Editing an antibody Fv against the Pseudomonas protein PSPTO_4820

A loop lysine of the target, UPF0250 protein PSPTO_4820 from Pseudomonas syringae pv. tomato, lay among tyrosine and aspartate side chains of the starting antibody's light chain. All structures and binding effects described here were computed, and none was measured.

Target sequence: MTDTDIKSHKIEFPCVDYPIKVIGDTSAGFTAAVMEVLEKHAQVDAKTLAERQSSNGKYTTVQLHIIATSEDQLRDINSALRATGFVHMVL

Starting Fv: VH: QVQLVQSGAEVKKPGSSVKVSCKASGYTFTSYDLSWVRQAPGQGLEWIGGIQVHIGYANYNAKFQGRVTITVDKSTTTAYMELSSLRSEDTAVYFCARLYFVEEYFFHDVWGQGTTVTVSS VL: DIQMTQSPSSLSASVGDRVTITCKASQSIYDDLAWYQQKPGKAPKFLIYAASILGSGVPDRFSGSGSGTDFTLTISSLQPEDFATYFCQQFRSSPYTFGQGTKLEIK

Backbone model:
């Protein structure tokens, strides 16, 4: 299930292949902080982890799939990610 | 054609609440975040907050925290902004705007026509 | 909060003039800056993102430059439809603040 498909339609839960993308300041601990939050809130598919830096290296995007169980869970994940202080956007 | 069409003008008394609607059409509503921005008479633009439409996650300018609620109804492709405990300084034109994302860049590419809210005794 | 300060607050110019409007951030915002045009009684209209990249359908007489804290919007040859108020907005960090605006009036 692609990121566009999830965003375009009503999410059916559980969504076993939910794509999540997290954009934040490039730092040594960014990816680890993202993974720590996700693992506390969801079952993650670590094999799907991809990292990409922006053209100037100012931001890093972490992208992976999780099992999403509800909209409340996804909102809690968003809140916890933003609370790290590293996150600019969750997609 | 991508459009954001807002509800009509409101005249409110101090202490009351106002709820402004923003109907989206011409695009996949859940694929973009949406922001609310206001403009007091003769003044600049002020970002109030935004919402991730697909999951209903709202975030707010701390200035408005506790008085503003941003919500969406996916079935009607409509966003709402409700501002409570109105004061005369809340008199403004309220805009909704789509947040577009390209690589790492954000911007408001499409705006609603604005909703005038007048708070007076 | 990141403060955005535009200058001048207003200016008068004639059709055909080259006009430069500046926007200064209170701290580095990299190139996370957008420009908008607003005509009286209308909503803002998107012009430029990433400090310098023109939006679709925006005339090429508009250009933007800068990074860090200092940014400019330039209109190379002013047209009658360009008389408006111009705003910058930073997207480096929430709240995503705007400059106070620069009103461009006909001389």

Numbering runs sequentially along each chain rather than by an antibody scheme. Antibody residues are labelled heavy or light, and unlabelled residues belong to the target.

At the start, CDR-L1 met that lysine, Lys58, and CDR-L3 reached Asp25 and His88. CDR-H2 lay along the helix bearing Arg75 and Arg82, CDR-H3 covered the strand residues Ile23, Met89 and Leu91, and CDR-H1 met the N-terminal segment. Each variant was made from, and compared with, the best design so far, called the reference.

Light Phe91Gln intensified predicted engagement of the target and became the reference. In CDR-L3, the phenylalanine had made no lasting target contact, and the glutamine only grazed His88. Elsewhere, heavy Tyr57 gained a hydrogen bond to Ser79 and heavy Phe101 reached Met89, so the benefit may have been indirect.

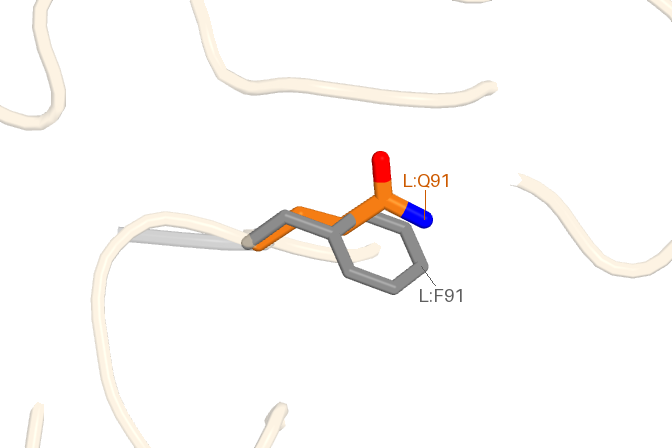
Light Phe91Gln is shown with the old side chain gray and the new one orange, with no target residue (blue in close-ups) near enough to draw. Throughout, dashed lines are the polar contacts of just the one model drawn; a bond that most other predictions lack is treated as absent in the text.

With heavy Phe101Tyr and light Ile53Thr/Gln91Phe, modelled association was disfavored relative to the reference. The CDR-H3 tyrosine kept Leu91 but lost Met89, light 53 in CDR-L2 stayed off the target, and the restored light Phe91 grazed His88. Undoing the earlier gain was a plausible cause, though it was not isolated.

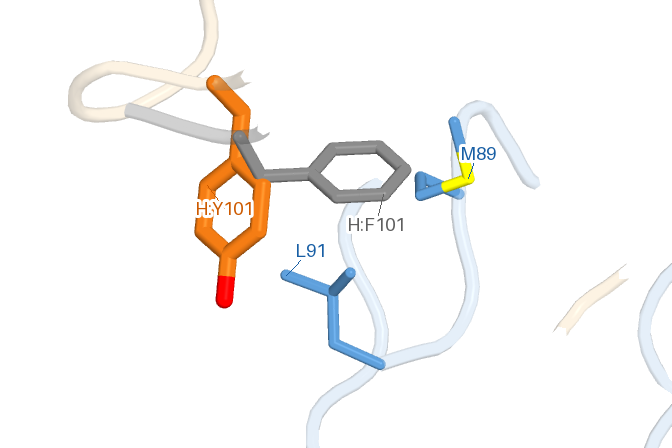
Heavy Phe101Tyr is shown with target Met89 and Leu91.

Heavy Thr30Gln was predicted to be neutral for binding and was not kept. The CDR-H1 threonine had brushed His9, and the longer glutamine skimmed Lys7 through Lys10 without settling against any of them.

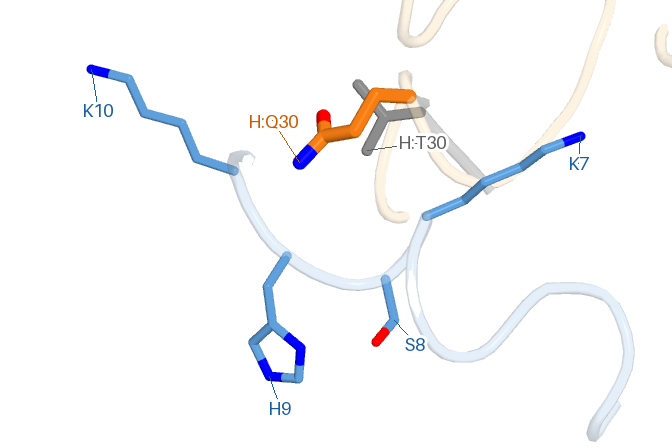
Heavy Thr30Gln is shown with target Lys7, Ser8, His9 and Lys10.

With heavy Tyr57Ser and light Tyr30Asp/Arg92Lys, predicted engagement waned, and the reference stood. The CDR-H2 tyrosine had stretched across Arg75, Asn78, Ser79 and Arg82, whereas serine reached only Arg75 and Asn78. Light Asp30 still lay against Lys58, and light Lys92 preserved the Asp25 salt bridge. That made the lost helix coverage the likeliest explanation, without clearing the light edits.

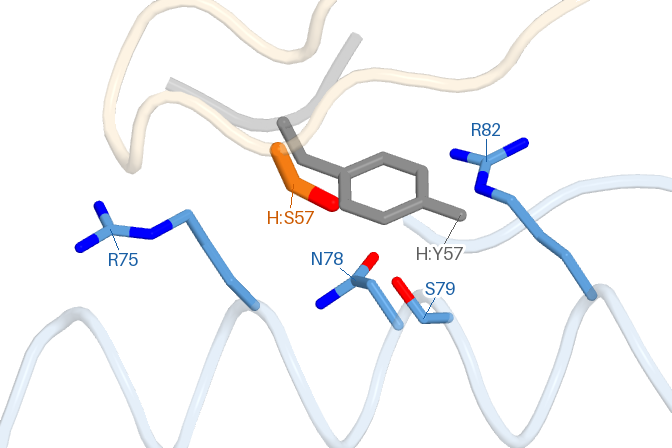
Heavy Tyr57Ser is shown with target Arg75, Asn78, Ser79 and Arg82.

For light Ser94Glu, computed association was favored, and the edit was carried forward. The CDR-L3 serine had no stable target partner, while glutamate formed a salt bridge with Arg82. This pairing apparently outweighed the loss of the Ser79 hydrogen bond and of the salt bridges from light Asp31 and light Asp32 to Lys58.

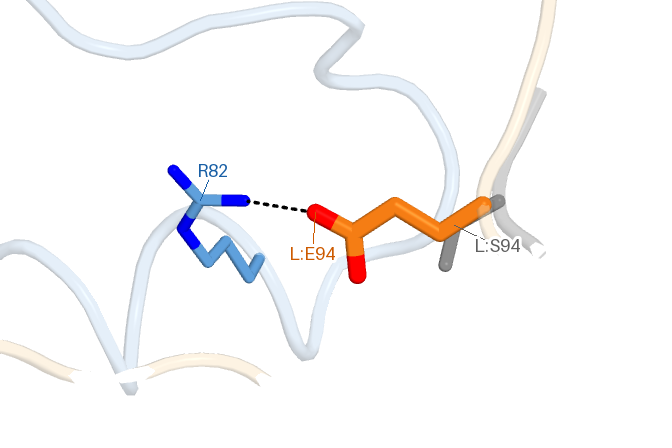
Light Ser94Glu is shown with target Arg82.

Light Gly55Ala/Gln91Phe/Glu94Thr was unfavorable for predicted binding and was dropped. Threonine gave up the Arg82 salt bridge, light 55 in CDR-L2 remained out of contact, and light 91 still just brushed His88. Heavy Phe101 also came away from Met89 and Leu91. Both earlier gains had been removed together, so the blame could not be divided.

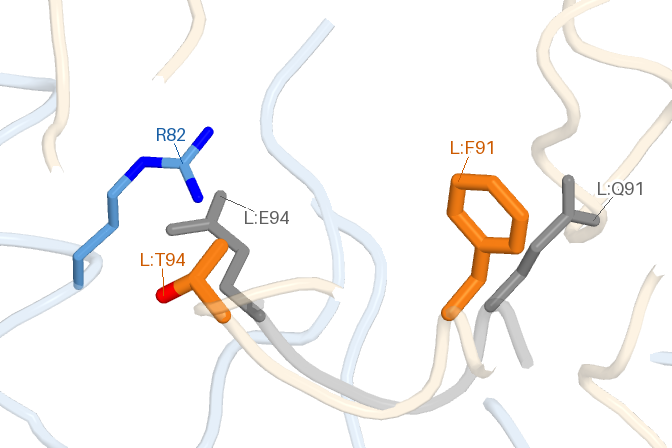
Light Gln91Phe/Glu94Thr is shown with target Arg82.

Light Arg92His weakened modelled engagement and was set aside. Histidine kept the hydrogen bond to Tyr59 and the backbone hydrogen bond to His88, but lost the salt bridge to Asp25. Being shorter and mostly uncharged, it was probably a poor partner for that carboxylate.

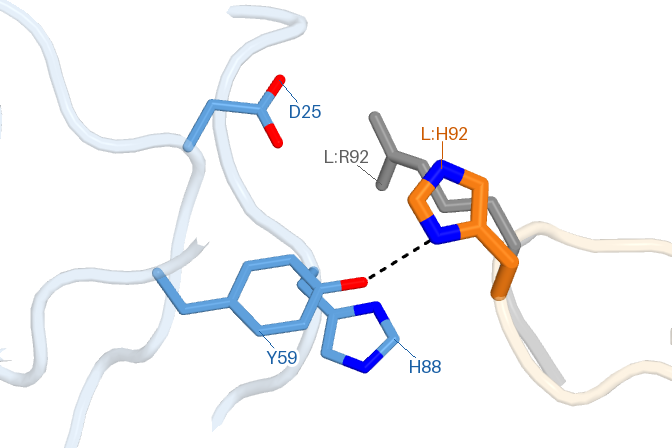
Light Arg92His is shown with target Asp25, Tyr59 and His88.

For heavy Tyr57Phe, predicted association was on par with the reference, and tyrosine stayed. Phenylalanine covered the same stretch of helix from Arg75 to Arg82, suggesting that the ring mattered and the hydroxyl was dispensable.

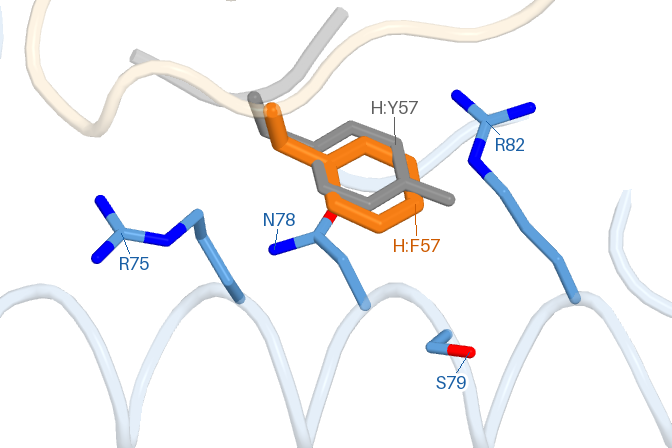
Heavy Tyr57Phe is shown with target Arg75, Asn78, Ser79 and Arg82.

Heavy Tyr27Asn/Thr30Tyr/Gln52His had a neutral computed effect and was not adopted. In CDR-H1, heavy 27 gained a hydrogen bond to the Ser8 backbone, and heavy 30 moved from His9 to Lys7 and Ser8. In CDR-H2, heavy 52 traded a hydrogen bond to Asn78 for one to Arg82. These changes either mattered little or cancelled out.

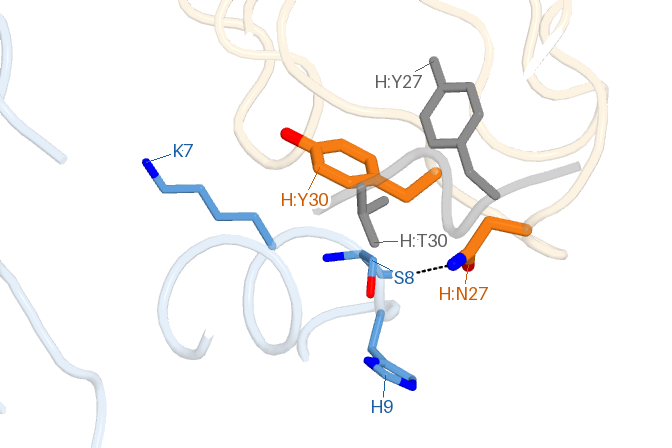
Heavy Tyr27Asn/Thr30Tyr is shown with target Lys7, Ser8 and His9.

With heavy Tyr57Thr, predicted engagement fell sharply, and the reference stood. Threonine held only Asn78, giving up Arg75, Ser79 and Arg82, and heavy Gln52 lost its hydrogen bond to Asn78. An aromatic ring offers a broad face to long arginine side chains, and this lone edit suggested that a short, branched residue could not replace it.

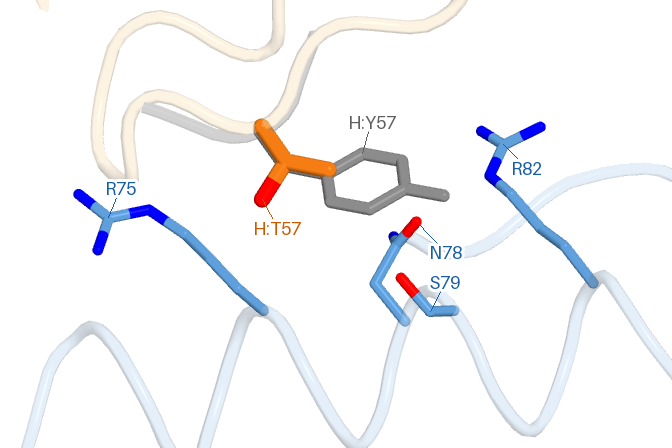
Heavy Tyr57Thr is shown with target Arg75, Asn78, Ser79 and Arg82.

For heavy His54Asn/Gly56Ser/Phe101Tyr, modelled association was slightly favored, and the variant became the reference. In CDR-H2, asparagine kept the hydrogen bond to Tyr18 without the histidine's packing, and serine brushed Glu71 as well as Arg75, which glycine had already grazed. Heavy Tyr101 this time retained both Met89 and Leu91. Nearby, heavy Ile55 settled against Arg75 and heavy Tyr57 regained its Ser79 hydrogen bond. No single edit could be credited.

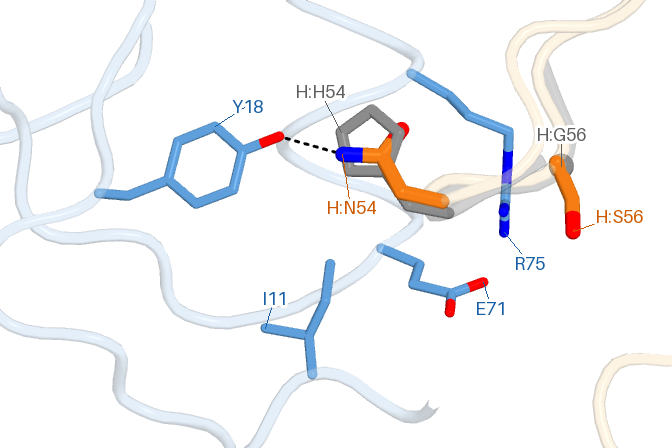
Heavy His54Asn/Gly56Ser is shown with target Ile11, Tyr18, Glu71 and Arg75.

Heavy Asn54Leu/Tyr57Glu/Glu103Asp was predicted to be unfavorable for binding and was dropped. Leucine exchanged the Tyr18 hydrogen bond for contact with Ile11. Heavy Glu57 kept Arg75, Asn78 and the Ser79 hydrogen bond, but lost Arg82 despite its complementary charge. In CDR-H3, the shorter aspartate lost a salt bridge to Arg52 and only skimmed Ile23 and Met89. Any of these losses could have contributed.

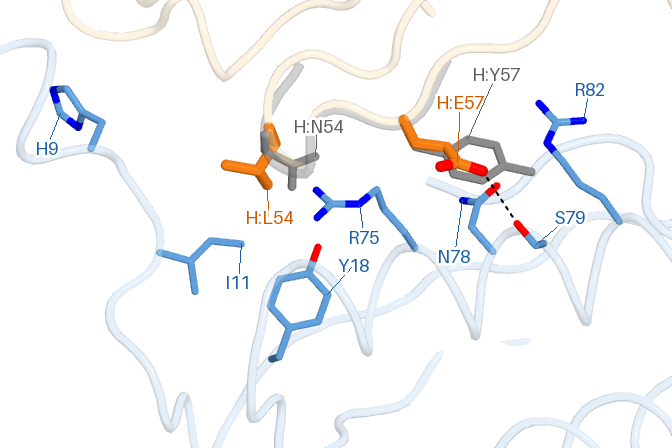
Heavy Asn54Leu/Tyr57Glu is shown with target residues including Ile11, Tyr18, Arg75 and Arg82.

With heavy Asp33Leu/Asn54His and light Ile53Ser, computed engagement stayed about the same, and the reference was retained. The CDR-H1 leucine grazed Met89 and Leu91, where aspartate had made no lasting contact. Histidine kept the Tyr18 hydrogen bond and added contact with Lys7, while light 53 again stayed clear of the target. Losses elsewhere, including heavy Tyr101 against Met89, may have offset the additions.

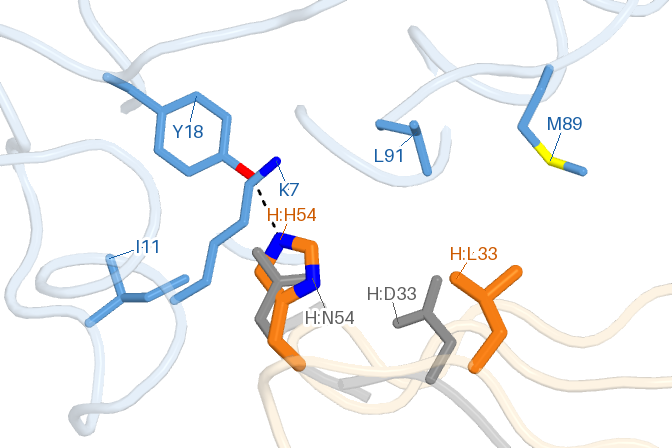
Heavy Asp33Leu/Asn54His is shown with target Lys7, Ile11, Tyr18, Met89 and Leu91.

For light Glu94Tyr, predicted association was probably disfavored, and glutamate stayed. Tyrosine lay against Arg82 and hydrogen bonded to it, but could not replace the charge pairing. Heavy Glu103 also lost its salt bridge to Arg52, so any cost may not have been purely local.

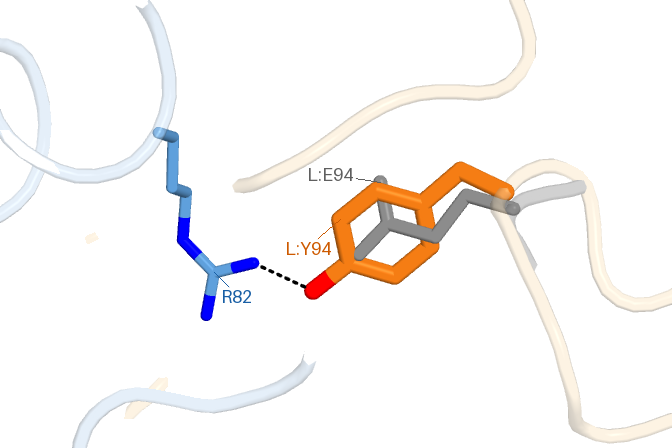
Light Glu94Tyr is shown with target Arg82.

The best design carried heavy His54Asn/Gly56Ser/Phe101Tyr and light Phe91Gln/Ser94Glu. It was predicted to bind far better than the start, with a confidently modelled interface.

Final Fv: VH: QVQLVQSGAEVKKPGSSVKVSCKASGYTFTSYDLSWVRQAPGQGLEWIGGIQVNISYANYNAKFQGRVTITVDKSTTTAYMELSSLRSEDTAVYFCARLYYVEEYFFHDVWGQGTTVTVSS VL: DIQMTQSPSSLSASVGDRVTITCKASQSIYDDLAWYQQKPGKAPKFLIYAASILGSGVPDRFSGSGSGTDFTLTISSLQPEDFATYFCQQQRSEPYTFGQGTKLEIK

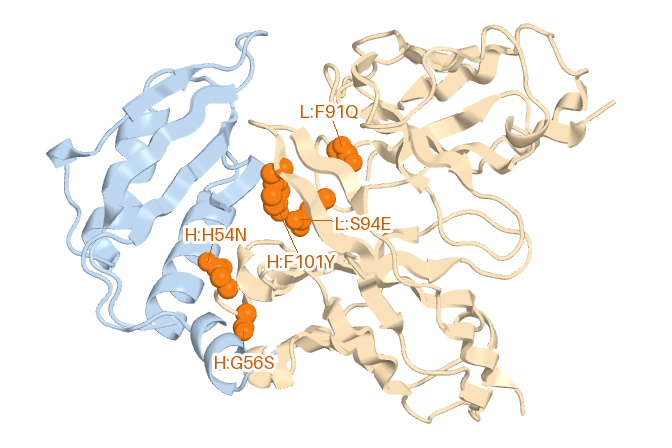
The final complex is shown with the target pale blue, the binder pale orange and the side chains that differ from the start as orange spheres.

Against this target, the predictions favored an aromatic ring at heavy 57, either tyrosine or phenylalanine, lying along the helix from Arg75 to Arg82. They also favored complementary charges in CDR-L3, with glutamate at light 94 for Arg82 and arginine at light 92 for Asp25. Glutamine was preferred to phenylalanine at light 91, although its direct contacts did not explain why.

Less directly, they supported a hydrogen bonding residue at heavy 54 for Tyr18, an aromatic at heavy 101 over Met89 and Leu91, and the reach of glutamate at heavy 103 for Arg52. Extra contacts with the target's N-terminal segment brought no evident gain. The predictions argued against removing either CDR-L3 charge and, most strongly, against a small side chain at heavy 57.